Scientist: The target is archease from a Chloroflexota bacterium: MNDTLAGFEELSHTADLEIKVWGDDLASLFLAAADGLFHLSGIEDYEEGFSAVKETISLDAMDYEGLLILFLEELLYRLTEDYMLFSIEKLSISTAFSLKAKLRGTQIKSYQRDIKAVTYHRLNIRETDHGYEVNIVFDI

The starting nanobody, numbered sequentially, is: DVQLQASGGGSVQAGGSLRLSCVASQNISSFRVVGWYRQVPGSQRERVALIVGTDGGYAGSVEGRFTISRDNAKNSIYLQMNNLKPEDSAVYYCRAIRGRPYWGQGTQVTVSS

Modelled complex:
Amino acid sequence: MNDTLAGFEELSHTADLEIKVWGDDLASLFLAAADGLFHLSGIEDYEEGFSAVKETISLDAMDYEGLLILFLEELLYRLTEDYMLFSIEKLSISTAFSLKAKLRGTQIKSYQRDIKAVTYHRLNIRETDHGYEVNIVFDI
Amino acid sequence: DVQLQASGGGSVQAGGSLRLSCVASQNISSFRVVGWYRQVPGSQRERVALIVGTDGGYAGSVEGRFTISRDNAKNSIYLQMNNLKPEDSAVYYCRAIRGRPYWGQGTQVTVSS
Repeated sequence: MNDTLAGFEELSHTADLEIKVWGDDLASLFLAAADGLFHLSGIEDYEEGFSAVKETISLDAMDYEGLLILFLEELLYRLTEDYMLFSIEKLSISTAFSLKAKLRGTQIKSYQRDIKAVTYHRLNIRETDHGYEVNIVFDI
Repeated sequence: DVQLQASGGGSVQAGGSLRLSCVASQNISSFRVVGWYRQVPGSQRERVALIVGTDGGYAGSVEGRFTISRDNAKNSIYLQMNNLKPEDSAVYYCRAIRGRPYWGQGTQVTVSS
């Protein structure tokens, strides 16, 4: 999240939870979006180490916005249903709106904010001079 | 709601073995994440062993000595503890996660030198 070529920023809202996300390519944009989701969730982790769990996901969508939703919802599901925080070890995104990711994760103690869904509200991945940018609204 | 009943604790000399059992009140196959935790007085519960789907892991302090397993036919989760050390003494809790955590009651393990 500290890479100036990719990142996220929480925007002030009274009713919704919204972030602006940017990256110098689509993969870095998706990674920054995942980091933003976990930041907003308020993860409480264990102090001591534990062996990691690995998983692979493959996703297909009709466009990159749909692919981003599916990707974030896979991570959110594992967070809320399994109490598992998965970071992304490897990510590839094709021009055919397909995604393959290798995930690495472990059990967390808790999360502070119950994010219920990632929404399509004004979801639009836009190309910029320095890569890509998107605003994401979460249902809480 | 699901109930978890842990058992199999006891006293054993260092180097000995114990097998902990945890029986769930519902079909255990519906729980993708199950595990064992332990706690000594005055400390927080710590992770010991987990199963996540078909994978899992261990705390470094028990790896190679402890084995977690599950038996869906018996709705049970097990922890085989070998080469026990005095620092393994604790109350052991089983835990299952499906939308929220469910905890078993503890079973005391005491390892004497």

Colleague: All structures and binding changes here are computed predictions, not laboratory measurements.

Scientist: What about L50F, V52M, D55Y and Y58I in the binder's CDR2? The old residues touch target F50, S51, V53, K54, M84 and Q107.

Colleague: They are predicted to be very harmful. No reliable binding arrangement emerges, perhaps because three larger side chains crowd the interface.

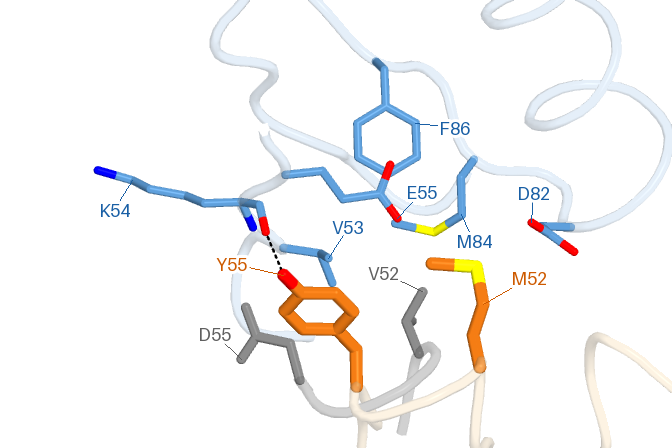
V52M and D55Y near target V53, K54 and M84, with old side chains gray, new ones orange and target residues blue. Dashes in these pictures mark polar contacts in a single prediction; some don't hold up in repeat predictions, and the text doesn't count them.

Scientist: And V52Y, G56Y and A59Q? V52 rests against target V53 and M84, G56 grazes target S51 and V53, and A59 meets target F50.

Colleague: By the model, binding is far less likely. The binder's placement is uncertain, leaving no contacts to explain why.

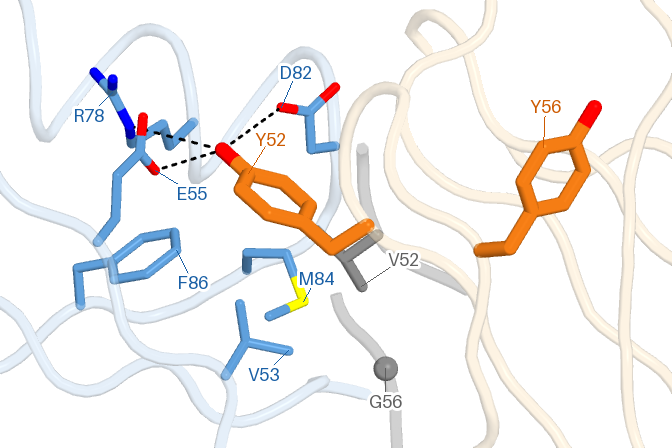
V52Y and G56Y near target V53, E55 and M84.

Scientist: How about Y58H, A59G and G99P? The backbones of Y58 and G99 hydrogen-bond to target S51 and E81, respectively, and A59 touches target F50.

Colleague: These are predicted to destabilize the complex greatly, with no clear docking. Proline lacks a backbone NH, which might cost a bond to target E81.

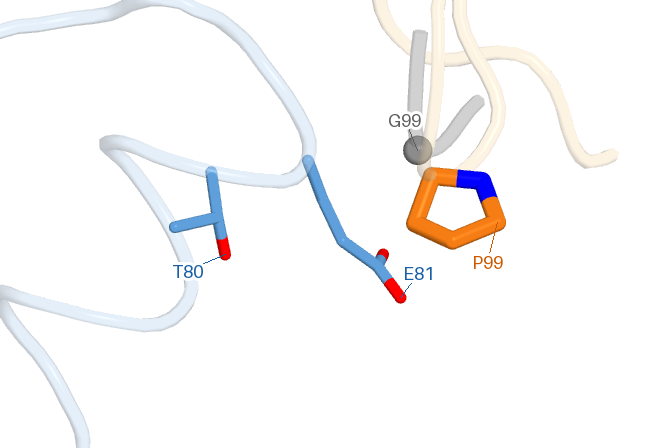
G99P beside target T80 and E81.

Scientist: Next come D55E, I97Y, G99Y and P101A. D55 contacts target V53 and K54, while the others, in CDR3, line target E81 through Y83.

Colleague: The prediction is severe harm, without a dependable structure. Two added rings may overfill the CDR3 contact.

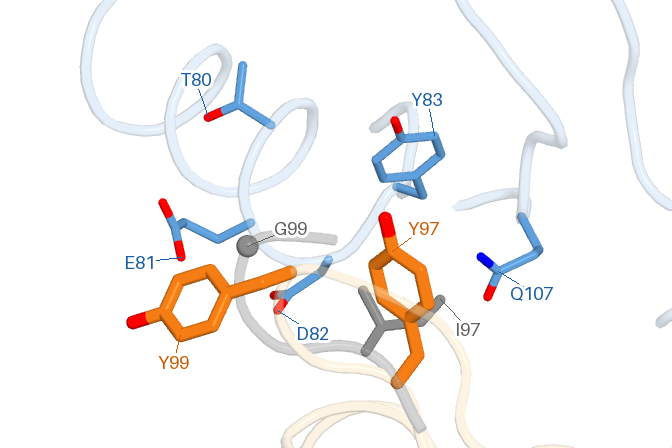
I97Y and G99Y near target E81, D82 and Y83.

Scientist: What of V33Y, G57Y and I97P? V33 and I97 share target D82, I97 also meets target Y83, and G57 skims target F50 and S51.

Colleague: This variant is much less likely to bind, by the model, and finds no convincing fit. Bulk or proline's rigidity could distort the loops. The starting sequence remains the working design.

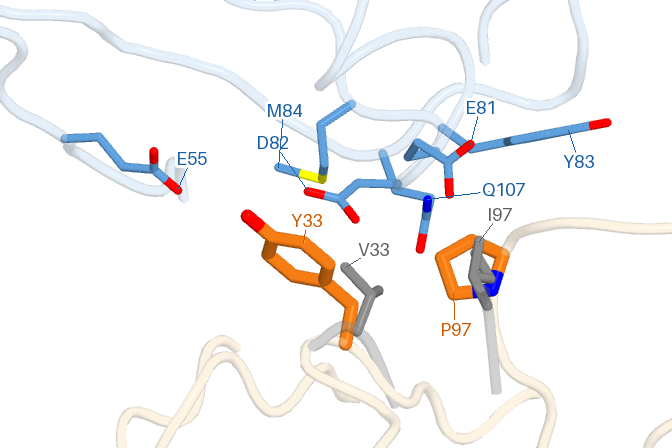
V33Y and I97P, overlaid on the earlier pose, near target D82 and Y83.

Scientist: Suppose V52Y and G56Y come with R95W. V52 touches target V53 and M84, G56 makes little contact, and R95 only brushes the region around target Q107.

Colleague: That is predicted to be helpful and becomes the working design. Y52 lies against target V53, E55, M84 and F86 and hydrogen-bonds to target E55 and R78. W95 meets target Q107, while Y56 stays peripheral. Tyrosine's ring and hydroxyl plausibly suit a greasy patch with charged edges, though round two shows that the tyrosines do not guarantee a gain.

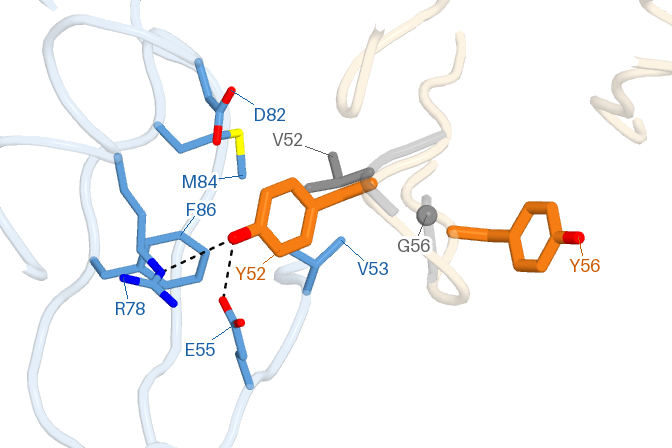
V52Y and G56Y near target E55, R78, M84 and F86.

Scientist: Then D55E, G57A and G99S? D55 contacts target V53 and K54, G57 grazes target F50, S51 and V53, and G99 bonds to target E81.

Colleague: Together they are predicted to stabilize the complex, and all carry forward. Binder E55 keeps the old contacts, A57 settles against target F50 and S51, and S99 bonds to target E81 through both backbone and side chain. Small additions probably fill gaps without crowding.

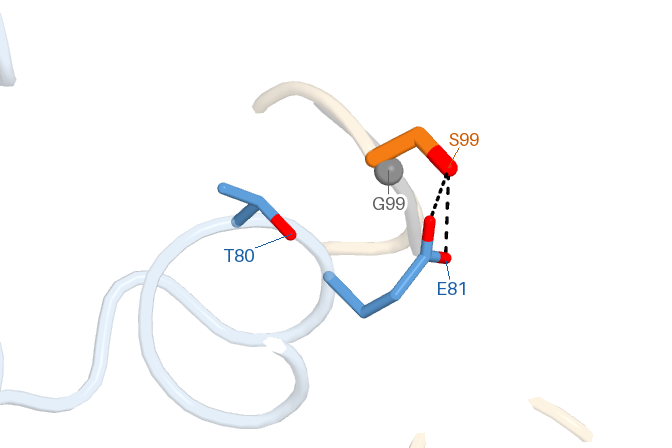
G99S beside target T80 and E81.

Scientist: What about E55M, I97Y and P101W? Binder E55 bonds to target K54's backbone, I97 touches target D82 and Y83, and P101 shares that tyrosine.

Colleague: Binding is less likely, by the model, so they are dropped. Y97 also reaches target E81 and W101 retains target Y83, but M55 loses the backbone bond, and Y52 its bond to target E55. Extra packing may not repay those losses.

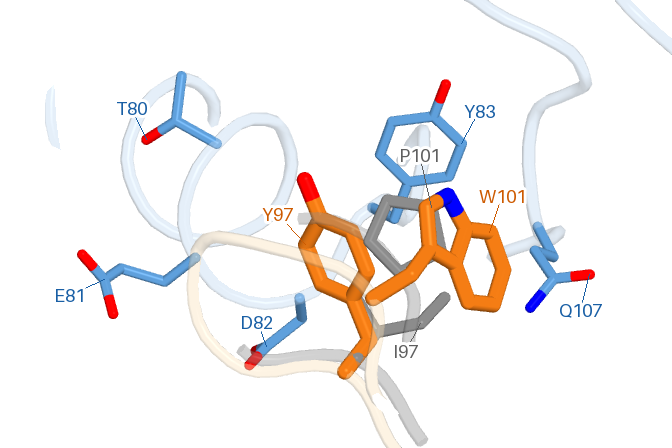
I97Y and P101W near target E81, D82 and Y83.

Scientist: And V33H, L50M, W95S and I97T? The current residues cover target F50, D82, Y83, M84 and Q107.

Colleague: Strong destabilization is predicted, with no trustworthy placement. Changing four packing residues may disrupt the fit, but none can be singled out.

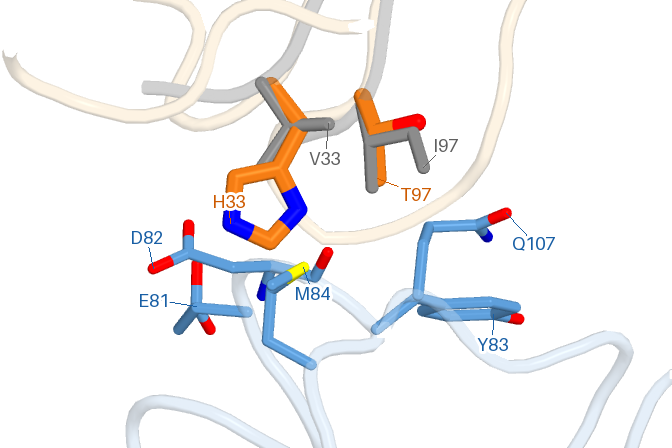
V33H and I97T, overlaid on the earlier pose, near target D82, Y83 and M84.

Scientist: How do E55S, A57G and W95R fare? Binder E55 meets target V53 and K54, A57 target F50 and S51, and W95 target Q107.

Colleague: They are predicted to be very harmful. S55 preserves its contacts and R95 bonds to target I108's backbone, but G57 hardly reaches the target. Y52 trades its bonds to target E55 and R78 for one to D82. Losing alanine's methyl may unsettle CDR2.

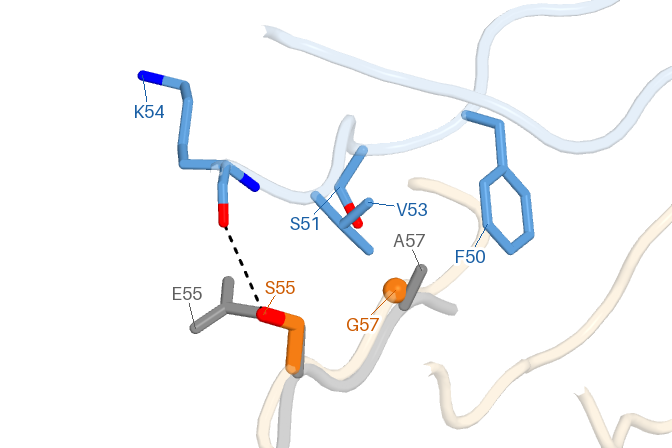
E55S and A57G near target F50, S51, V53 and K54.

Scientist: Consider V33Y, L50V, A57F and S99D. V33 touches target D82 and M84, L50 and A57 share target F50, and S99 bonds to target E81.

Colleague: The model makes binding far less likely and offers no reliable arrangement. Aspartate could repel target E81, and the rings may not fit.

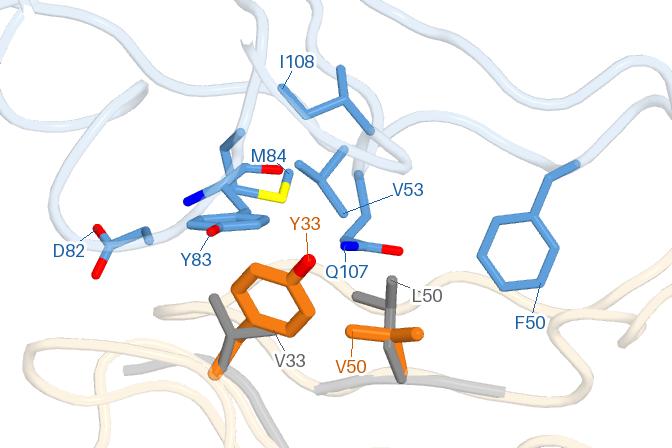
V33Y and L50V, overlaid on the earlier pose, near target F50, D82 and M84.

Scientist: What about Y52E, E55R, W95N and I97K? Y52 covers the patch around target M84, while the others touch target V53, Q107 and Y83, respectively.

Colleague: These are predicted to destabilize the complex badly, leaving its geometry unresolved. Replacing three large packing groups with polar ones probably removes too much hydrophobic contact.

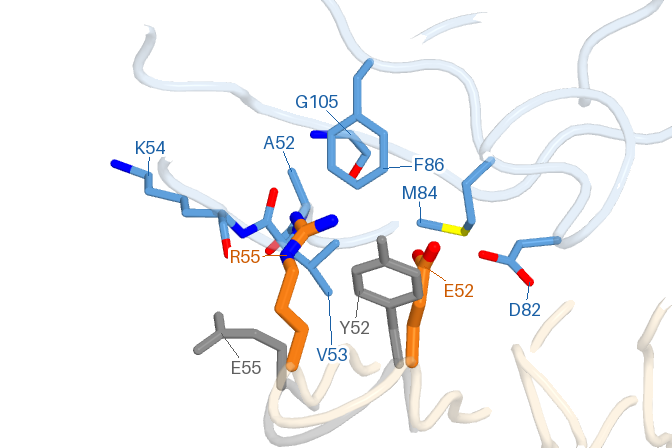
Y52E and E55R, overlaid on the earlier pose, near target V53, K54 and M84.

Scientist: Now E55S and W95R come with A59Q and I97T. Binder E55 meets target V53 and K54, W95 target Q107, A59 target F50, and I97 target D82 and Y83.

Colleague: This combination is more likely to bind, by the model, and becomes the working design. T97 keeps the packing and hydrogen-bonds to target Q107. R95 bonds to target Y46 and I108's backbone, and binder R47 gains a salt bridge to target D45. S55 holds its contacts, while Q59 only skims the surface. The added polar bonds may explain the gain. E55S and W95R also appear in round ten, which casts suspicion on A57G there without isolating it.

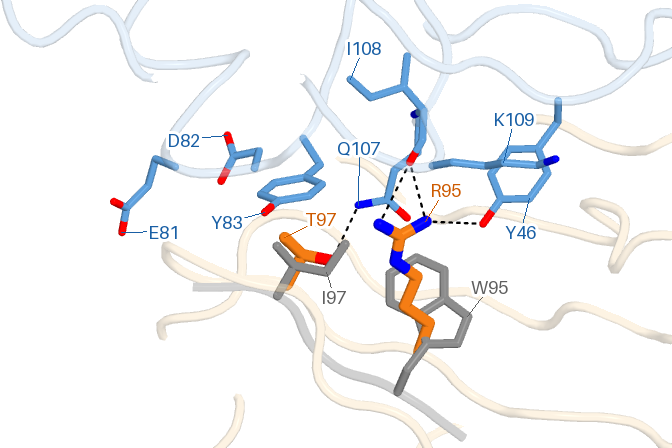
I97T and W95R near target Y46, Q107 and I108.

Scientist: And Y52S, S99A and R100S? Y52 spans target V53, M84 and F86, S99 bonds to target E81, and R100 grazes target Y83.

Colleague: Great harm is predicted, with no convincing docking. Losing the ring at 52 and the hydroxyl at 99 plausibly weakens two separate contacts.

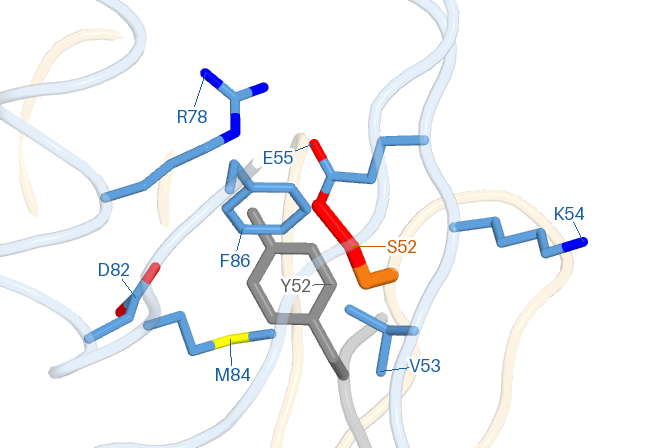
Y52S near target V53, M84 and F86.

Scientist: How about L50R, A57L and R100Y? L50 touches target F50, M84 and Q107, A57 target F50 and A52, and R100 just reaches target Y83.

Colleague: By the model, this variant is much less likely to bind and has no settled position. A charge among hydrophobic neighbors, or crowding at 57, could be responsible.

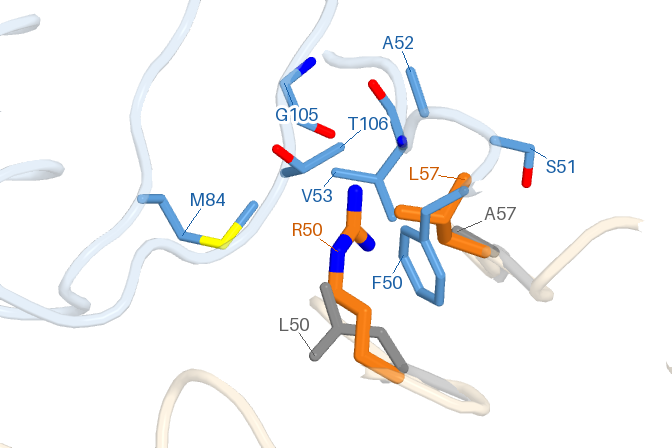
L50R and A57L, overlaid on the earlier pose, near target F50, A52 and M84.

Scientist: What happens with Y52V, A57G and Q59A? Y52 covers the target M84 patch, A57 meets target F50 and A52, and Q59 brushes target G49 and F50.

Colleague: The complex is predicted to be greatly destabilized. A59 regains target F50, but V52 keeps only target V53 and M84, G57 makes little contact, and binder G60 loses its backbone bond to target G49. CDR2 seems to need the fuller coverage.

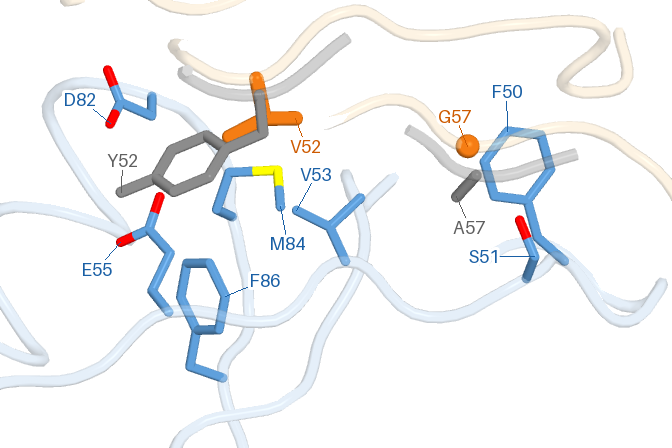
Y52V and A57G near target F50, V53 and M84.

Scientist: Which design comes out best?

Colleague: The working design from round thirteen, far more likely to bind than the start, by the model. It carries V52Y, D55S, G56Y, G57A, A59Q, I97T and G99S: DVQLQASGGGSVQAGGSLRLSCVASQNISSFRVVGWYRQVPGSQRERVALIYGTSYAYQGSVEGRFTISRDNAKNSIYLQMNNLKPEDSAVYYCRATRSRPYWGQGTQVTVSS

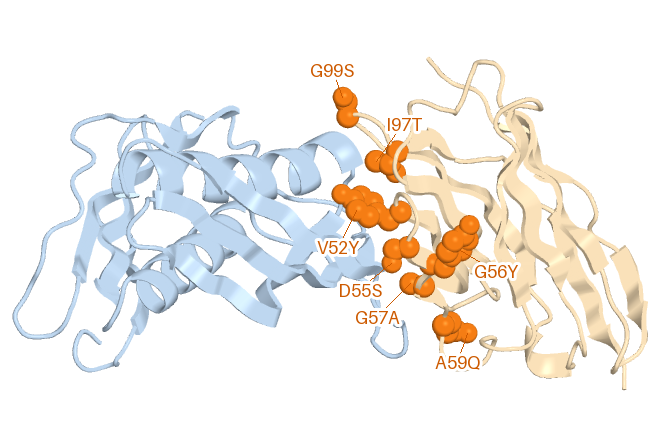
The final complex, with the target pale blue, the binder pale orange and changed side chains as orange spheres.

Scientist: So what does this target want from a binder?

Colleague: Edits always come in groups here, so individual preferences are inferred. In CDR2, the predictions favor tyrosine at 52, covering target V53, M84 and F86 while bonding to target E55 and R78. They also favor leucine at 50 and alanine at 57 against target F50, a hydrogen-bonding residue such as serine at 55, and Y58's backbone paired with target S51.

In CDR3, they favor small hydroxyl residues: T97 for target Q107 and S99 for target E81. Position 95 accepts arginine or tryptophan, depending on the accompanying edits. Binder R32, Y37, Q44 and R47 supply further polar contacts.

The predictions disfavor combinations that shrink Y52, put rings at 33, place glycine or bulk at 57, or add charge at 50, 52, 97 or 99.